# Editing a nanobody against an ArsR family regulator

The target is an ArsR family transcriptional regulator, or possibly one domain of it. The site is a mostly helical surface where nonpolar side chains sit beside charged ones.

Target sequence: MSSGRTQYESDSDTVLSALGNKYSAEILCAAGTPKSAQALSEDIEIPIATCYRRIEELVDAGLLTCEGRELSEKGRRTNIYRRTVDELEVDFSEAEPEFSRKRRTEAKNQLQDQLEE

Starting nanobody: EVQLVESGGGLVQPGGSLRLSCAASGFTLGSYFAGWFRQAPGQEREFVALITPRGSYTDYSDSAKGRFTISRDNAKNTVYLQMNSLKPEDTGVYFCAATSGDGDMRSASNYDYWGQGTQVTVSS

Structure prediction before any mutation:
């Protein structure tokens, strides 16, 4: 068995905290295709530093993932991010809330990427 | 007890280097924006550098760009400012600041926690 913390406890508290922050939902909505922090900052009209903080929090929560790098308008390579889920379900019937999510399948990611060709 | 404690200040000749440290106790700094600000006698506190909680983004004042580097070691609960090519106009008290809040992180008013400052003197 791993000696680390269980994923379930960390996931629930971390997910709740990340979703509760301002702009988190907007970032997730905008990141159905991979986008840089600069693109997300412009799309949502928020300061770039705040956008990076939200991205860091969403990545820690497993709701956003870094999918690689692309060339920015300034000629530098920059990270691009995609949401990992389209839906979250929360169950309040237990002593603590339980989150479940449908992970985006590889087929769905590839279909969406092809439509943007 | 929540504290930020700066260290590493001192007297240095123009062109020299200093490395400032800011150690946090009583809270986990890795969840916070961190910034460095400085204040010369008779002037307002001015922005020097900022870094996101995980370090994925940094920003600098025009006077600091190319000479100063902000970094963090979240395992040690510490933020650093490496200052190279120091000039007499860099003289002042340097403050570490942190916040879990949002907004314009170049603005001192958006930071919740502050250290007591460390003196940096660049003598000509």
């Amino acid at each position: 068995m791993s000696s680390g913390r269980t994923q379930y406890e960390s996931d629930s508290d971390t997910v709740l905290s990340a979703l509760g922050n301002k702009y988190s939902a907007e970032i997730l909505c905008a990141a159905g295709t991979p986008k840089s922090a600069q693109a997300l900052s412009e799309d949502i009209e928020i300061p770039i530093a705040t956008c990076y903080r939200r991205i860091e929090e969403l990545v820690d929560a497993g709701l956003l993932t870094c999918e690689g790098r692309e060339l920015s308008e300034k000629g530098r390579r920059t990270n691009i991010y995609r949401r990992t889920v389209d839906e979250l379900e929360v169950d309040f019937s237990e002593a603590e809330p339980e989150f479940s999510r449908k992970r985006r399948t590889e087929a769905k990611n590839q279909l969406q990427d092809q439509l943007e060709e | 007890e929540v504290q930020l404690v700066e260290s590493g200040g001192g007297l240095v000749q123009p062109g020299g280097s200093l490395r400032l440290s800011c150690a946090a106790s009583g809270f986990t700094l890795g969840s916070y924006f961190a910034g460095w600000f400085r204040q010369a006698p008779g002037q307002e506190r001015e922005f020097v550098a900022l870094i996101t909680p995980r370090g994925s983004y940094t920003d600098y004042s025009d006077s600091a760009k190319g000479r100063f580097t902000i970094s963090r070691d979240n395992a040690k609960n510490t933020v650093y400012l490496q200052m190279n090519s120091l000039k007499p106009e860099d003289t002042g008290v340097y403050f570490c600041a942190a916040t879990s809040g949002d907004g314009d992180m170049r603005s001192a008013s958006n930071y919740d926690y502050w250290g007591q400052g460390t003196q940096v003197t660049v003598s000509s």

Numbering runs sequentially along each chain, without an antibody scheme. Of the nanobody's three binding loops, CDR1 sets F33 against target A49 and R53. CDR2 spans target I48 to D60, with several hydrogen bonds to E56, and CDR3 faces target R53 and R54.

Structures and outcomes here are computed rather than measured, with each swap judged by how a structure predictor rates the interface. Every candidate is built on the best design so far, the template, and replaces it only by scoring above it.

## G55P

What does a rigid proline do in CDR2?

Result: The candidate scores below the template. G55 only grazes target E56, yet with proline the model cannot place the nanobody reliably. The loop may need glycine's backbone freedom.

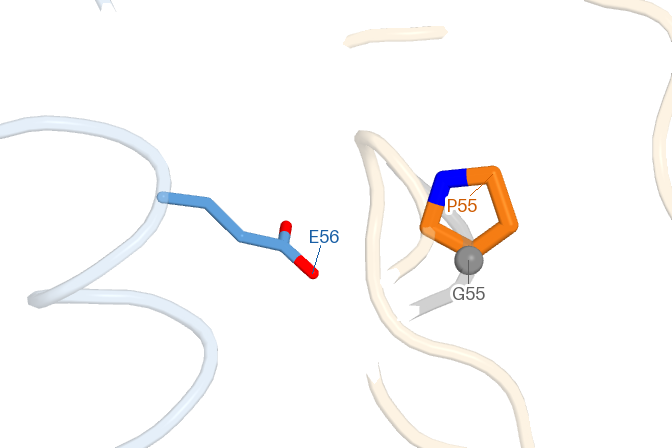
G55P beside target E56, with the old side chain gray, the new one orange and target residues blue. Here and below, any dashes link polar atoms that lie close in one sampled model; the discussion ignores those that don't recur across predictions.

## F33I+R54S

What about smaller side chains in CDR1 and CDR2?

Result: The predicted effect is strongly negative. The binder gives up a ring against target A49 and R53 and a salt bridge to D60, and its placement becomes uncertain. Either swap could be responsible.

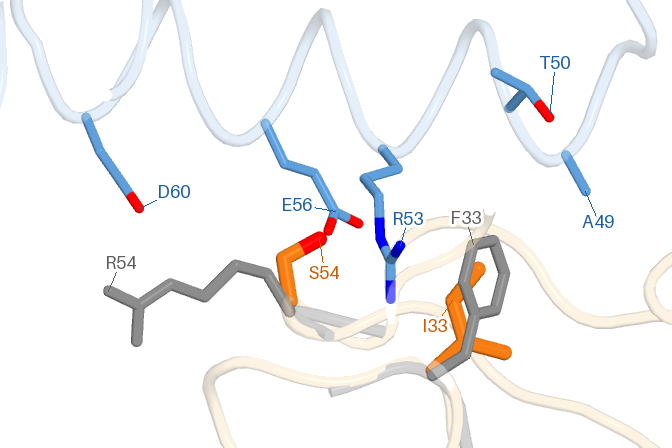
F33I+R54S overlaid on the template's pose, near target A49, R53, E56 and D60.

## R54T+Y57R

Can CDR2 carry its arginine at position 57 instead?

Result: This scores far below the template, with no dependable pose. The bridge to target D60 is removed, and a charge replaces the ring covering target I48, A49 and Y52, probably a poor match for that largely nonpolar patch.

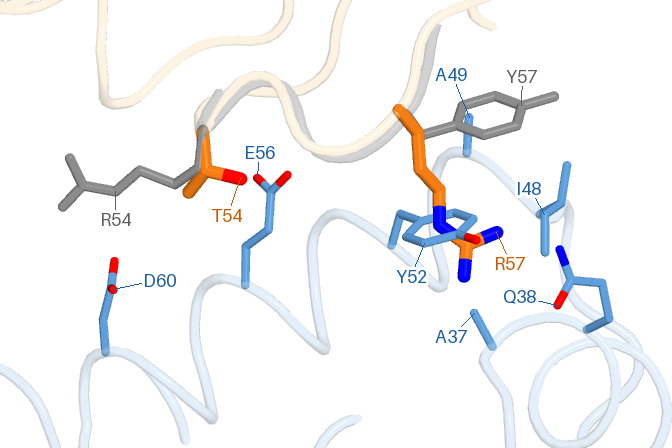
R54T+Y57R overlaid on the template's pose, near target I48, A49, Y52, E56 and D60.

## Y32W+T52N

How do a larger CDR1 ring and a CDR2 amide fare?

Result: They score far below the template. Binder Y32 has no consistent contact, while T52 hydrogen-bonds to target E56. Disturbing that bond or adding bulk could explain why the docking turns uncertain.

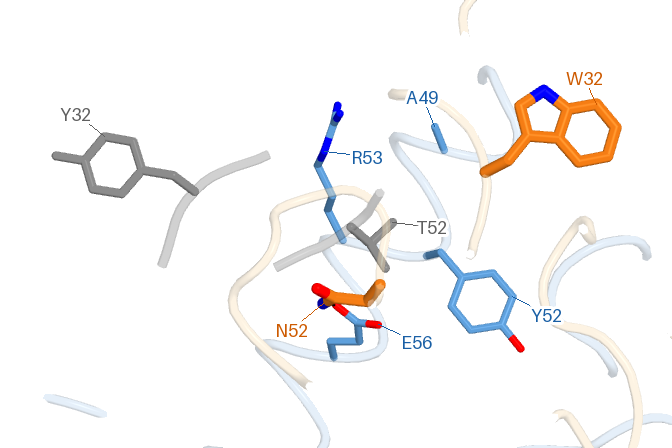
Y32W+T52N with target A49, Y52, R53 and E56.

## D102E

Does the length of this CDR3 acid matter?

Result: The predicted effect is large and negative. D102 forms salt bridges with target R53 and R54. Glutamate keeps the charge but yields no reliable complex, suggesting that the pairing depends on aspartate's shorter reach.

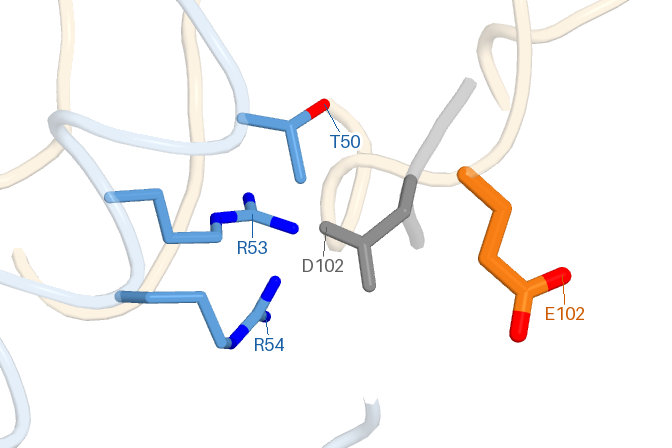
D102E overlaid on the template's pose, near target T50, R53 and R54.

## S56A

What happens when this CDR2 serine loses its hydroxyl?

Result: The candidate scores far below the template. S56 touches target Y52 and hydrogen-bonds to E56 through both backbone and side chain. Alanine cannot make the side-chain bond and seemingly offers nothing in exchange, leaving the pose in doubt.

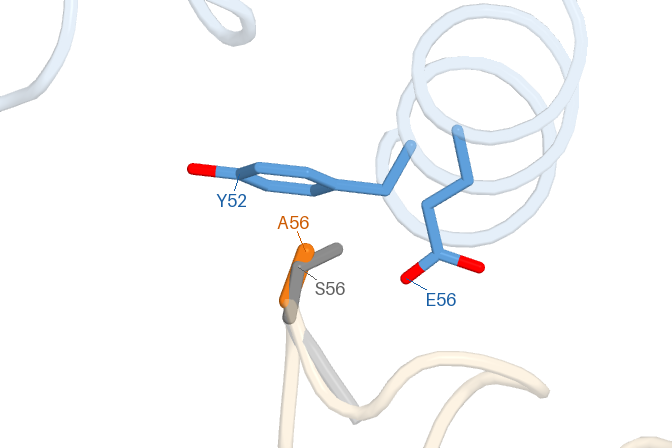
S56A beside target Y52 and E56.

## S100Q+D102N

How does CDR3 respond to a pair of amides?

Result: The predicted effect is strongly negative, and no clear binding mode emerges. S100 bonds to target R53 through its backbone, which glutamine could also do. Neutralizing D102, the partner of target R53 and R54, is the likelier cause, though it is not tested alone.

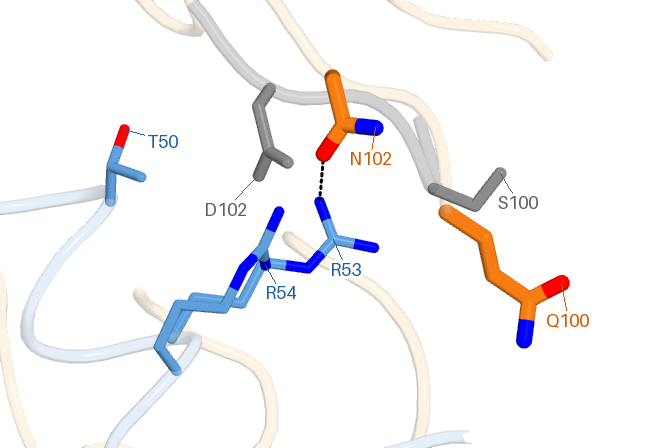
S100Q+D102N with target T50, R53 and R54.

## S56F

What does an aromatic ring do at CDR2 position 56?

Result: It scores above the template and is carried forward. F56 loses the side-chain hydrogen bond to target E56 but keeps the backbone bond, still rests against Y52 and E56, and newly reaches I55 and V59. The added nonpolar contact probably repays the lost bond in a way alanine cannot.

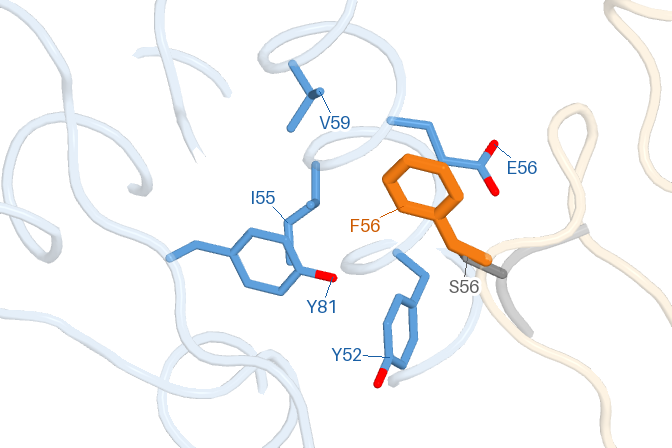
S56F among target Y52, I55, E56, V59 and Y81.

## F33L+G101Q

What follows from leucine in CDR1 and glutamine in CDR3?

Result: The predicted effect is positive, and both swaps join the template. L33 stays against target R53 but leaves A49, Q101 preserves the backbone bond to R53, and binder T52 now touches that arginine too. The fit around it may be closer, but neither swap can be credited alone.

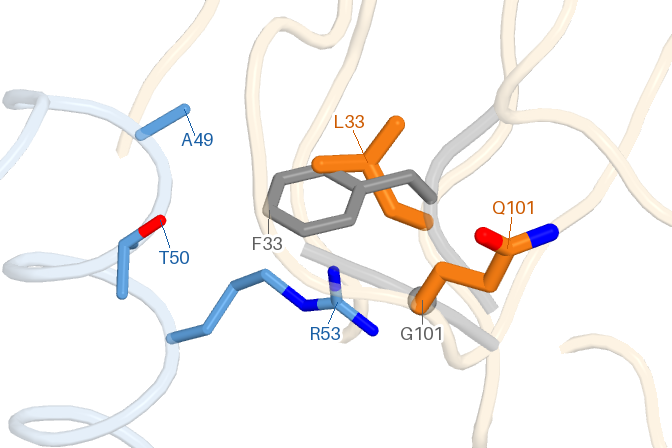
F33L+G101Q with target A49, T50 and R53.

## S100Y

Does a ring at CDR3 position 100 make a difference?

Result: The candidate scores about level with the template, which stays. Tyrosine makes the same backbone bond to target R53 as serine, and its ring adds no contact.

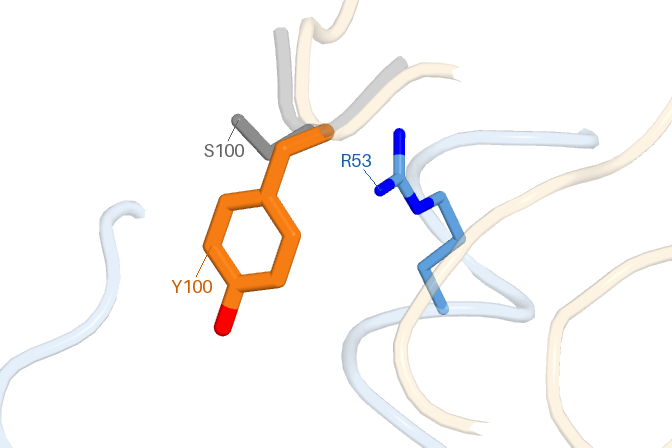
S100Y beside target R53.

## Q101W+G103Y

What if aromatic rings flank D102 in CDR3?

Result: This scores far below the template. Q101 bonds to target R53 through its backbone, and G103 just brushes target P47 and T50. The model finds no convincing arrangement with the rings, perhaps because they crowd the interface or reshape the loop.

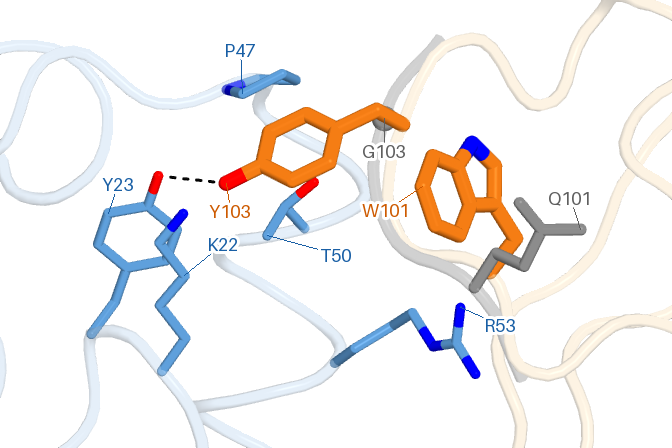
Q101W+G103Y with target K22, Y23, P47, T50 and R53.

## F56G+Y57F

How does CDR2 fare without one ring and a neighboring hydroxyl?

Result: The predicted effect is strongly negative, and the pose is unresolved. Glycine removes the side chain lying against target Y52, I55 and E56. That probably matters more than Y57F, which retains a ring suited to target I48, A49 and Y52.

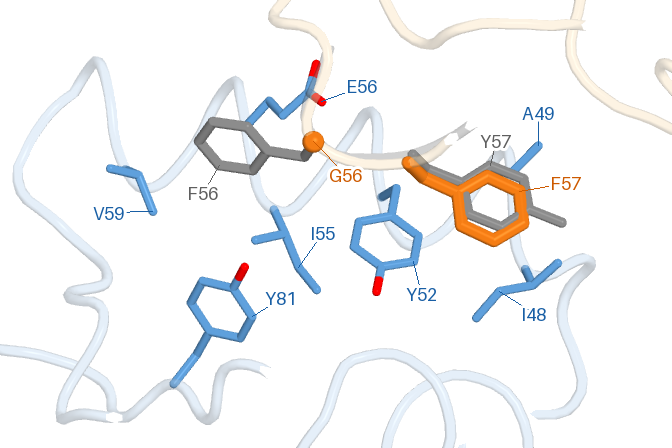
F56G+Y57F with target I48, A49, Y52, I55, E56 and V59.

## F56G+T99K

And if glycine at 56 comes with a lysine in CDR3?

Result: Again the candidate scores far below the template, without a trustworthy pose. The shared F56G is the natural suspect, although replacing T99, which skims target R53, could also bring like charges together.

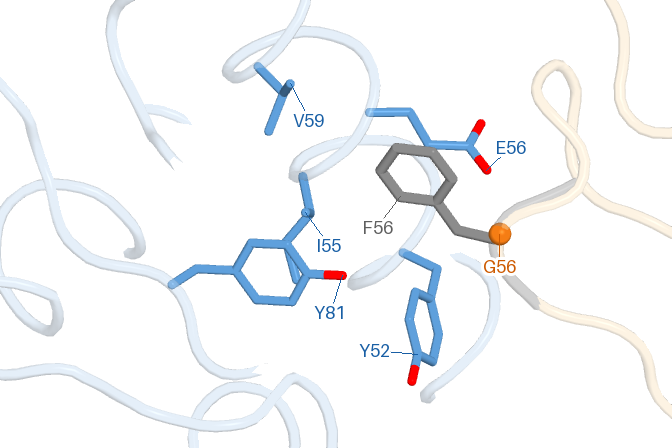
F56G overlaid on the template's pose, near target Y52, I55, E56, V59 and Y81.

## S100N+M105Y

What do an amide and a tyrosine bring to CDR3?

Result: The pair scores above the template and is kept. M105 hardly reaches target A49 and R53, whereas Y105 lies against both and hydrogen-bonds to R53. N100 retains its backbone bond, while binder T52 loses its contact with R53. The contacts point to the tyrosine, but no candidate isolates it.

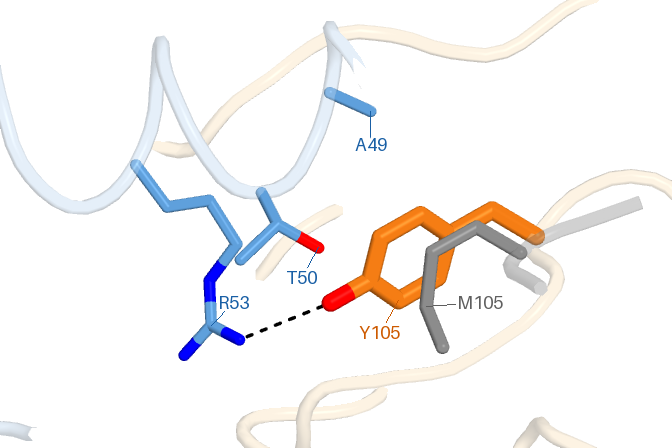
M105Y with target A49, T50 and R53.

## L33I+N100V

How do side chains branched near the backbone suit CDR1 and CDR3?

Result: The predicted effect is negative. Both positions keep their contacts with target R53, but the binder loses D102's salt bridge and Y105's packing with that arginine, along with F56's contact with target V59. The branching may shift neighboring residues.

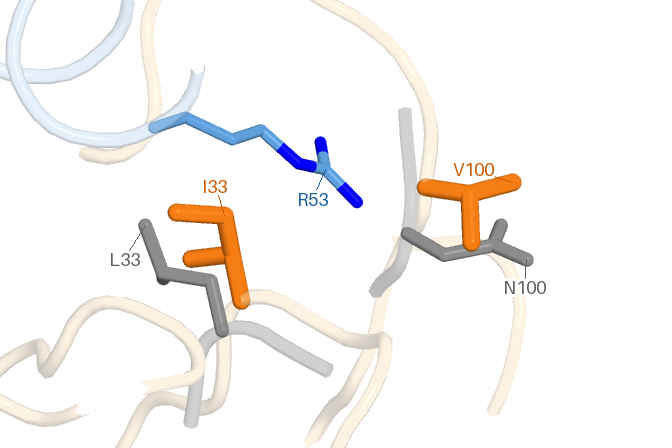
L33I+N100V around target R53.

## L33I+Y57D

What if that isoleucine is paired with an acid in CDR2?

Result: The candidate scores far below the template and cannot be placed with confidence. L33 touches target R53, and Y57 covers target I48, A49 and Y52. Since the previous candidate holds a pose with I33, a short, charged side chain at the nonpolar patch is the likelier problem.

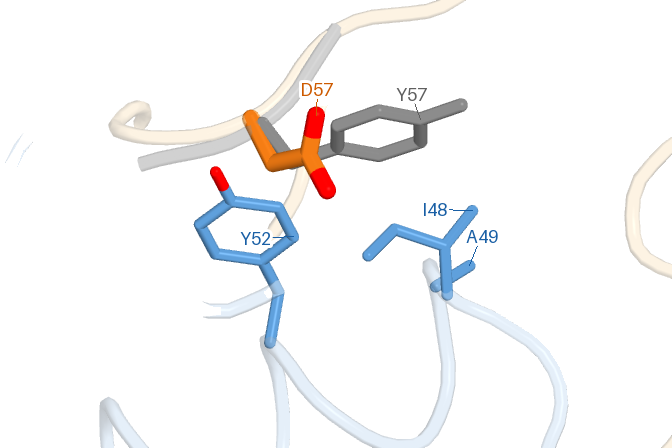
Y57D overlaid on the template's pose, near target I48, A49 and Y52.

## F56S+Y57F

What happens when serine returns to CDR2, next to a phenylalanine?

Result: This scores below the template. S56 regains its side-chain bond to target E56 but cannot reach I55 or V59, while F57 keeps the tyrosine's contacts. Together with S56F, this suggests the ring at 56 is worth more than the hydrogen bond.

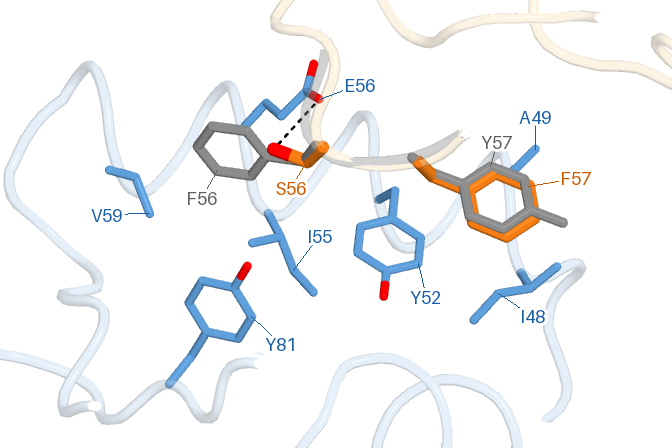
F56S+Y57F with target I48, A49, Y52, I55, E56 and V59.

## R54M

Does the binder need a charge at CDR2 position 54?

Result: The predicted effect is roughly neutral, so the template keeps arginine. Methionine loses the salt bridge to target D60 but still touches it, and preserves the packing and backbone bond with E56. A long side chain appears to be enough.

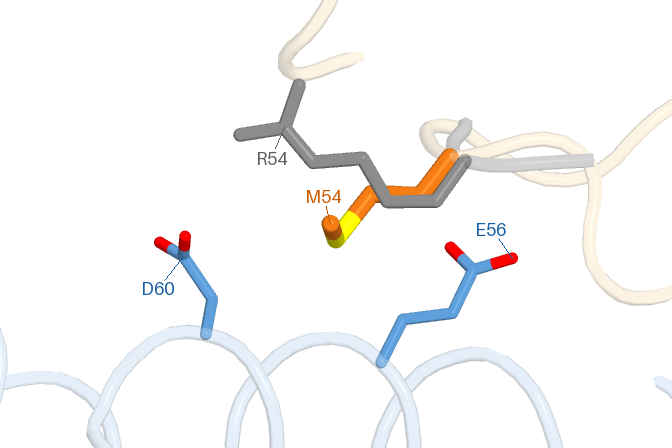
Binder R54M beside target E56 and D60.

## What this target wants from a binder

The best design carries F33L+S56F+S100N+G101Q+M105Y. It scores far above the starting nanobody and has a confidently predicted interface, though real binding is untested.

Final sequence: EVQLVESGGGLVQPGGSLRLSCAASGFTLGSYLAGWFRQAPGQEREFVALITPRGFYTDYSDSAKGRFTISRDNAKNTVYLQMNSLKPEDTGVYFCAATNQDGDYRSASNYDYWGQGTQVTVSS

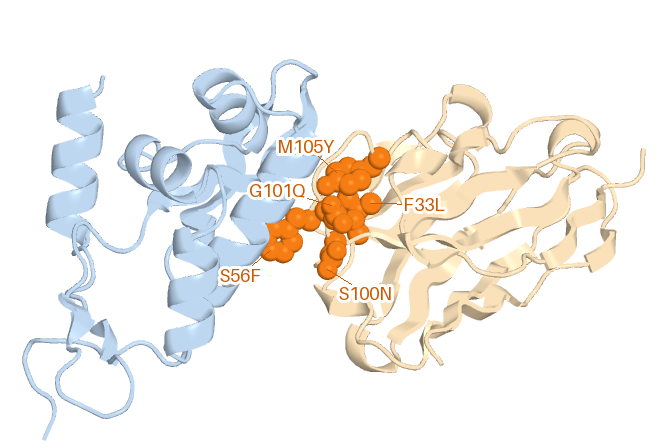
The final complex, with the target pale blue, the binder pale orange and side chains that differ from the start as orange spheres.

In CDR2, the predictions favor neighboring aromatic rings: phenylalanine at 56 against target Y52, I55 and V59, and tyrosine at 57 over target I48, A49 and Y52. Target E56 takes hydrogen bonds from binder T52 and the backbone of positions 54 to 56. Binder position 54 accepts either arginine or methionine.

The predictions also favor surrounding target R53, with leucine at binder position 33, tyrosine at 105, backbone bonds from 100 and 101, and aspartate at 102, which bridges to target R54 as well. Position 100 tolerates several side chains.

They disfavor lengthening D102, proline at 55 and small residues at 56. On the weaker evidence of paired swaps, they also argue against neutralizing D102, a charge at 57, isoleucine at 33, Y32W+T52N, and bulky rings at both 101 and 103.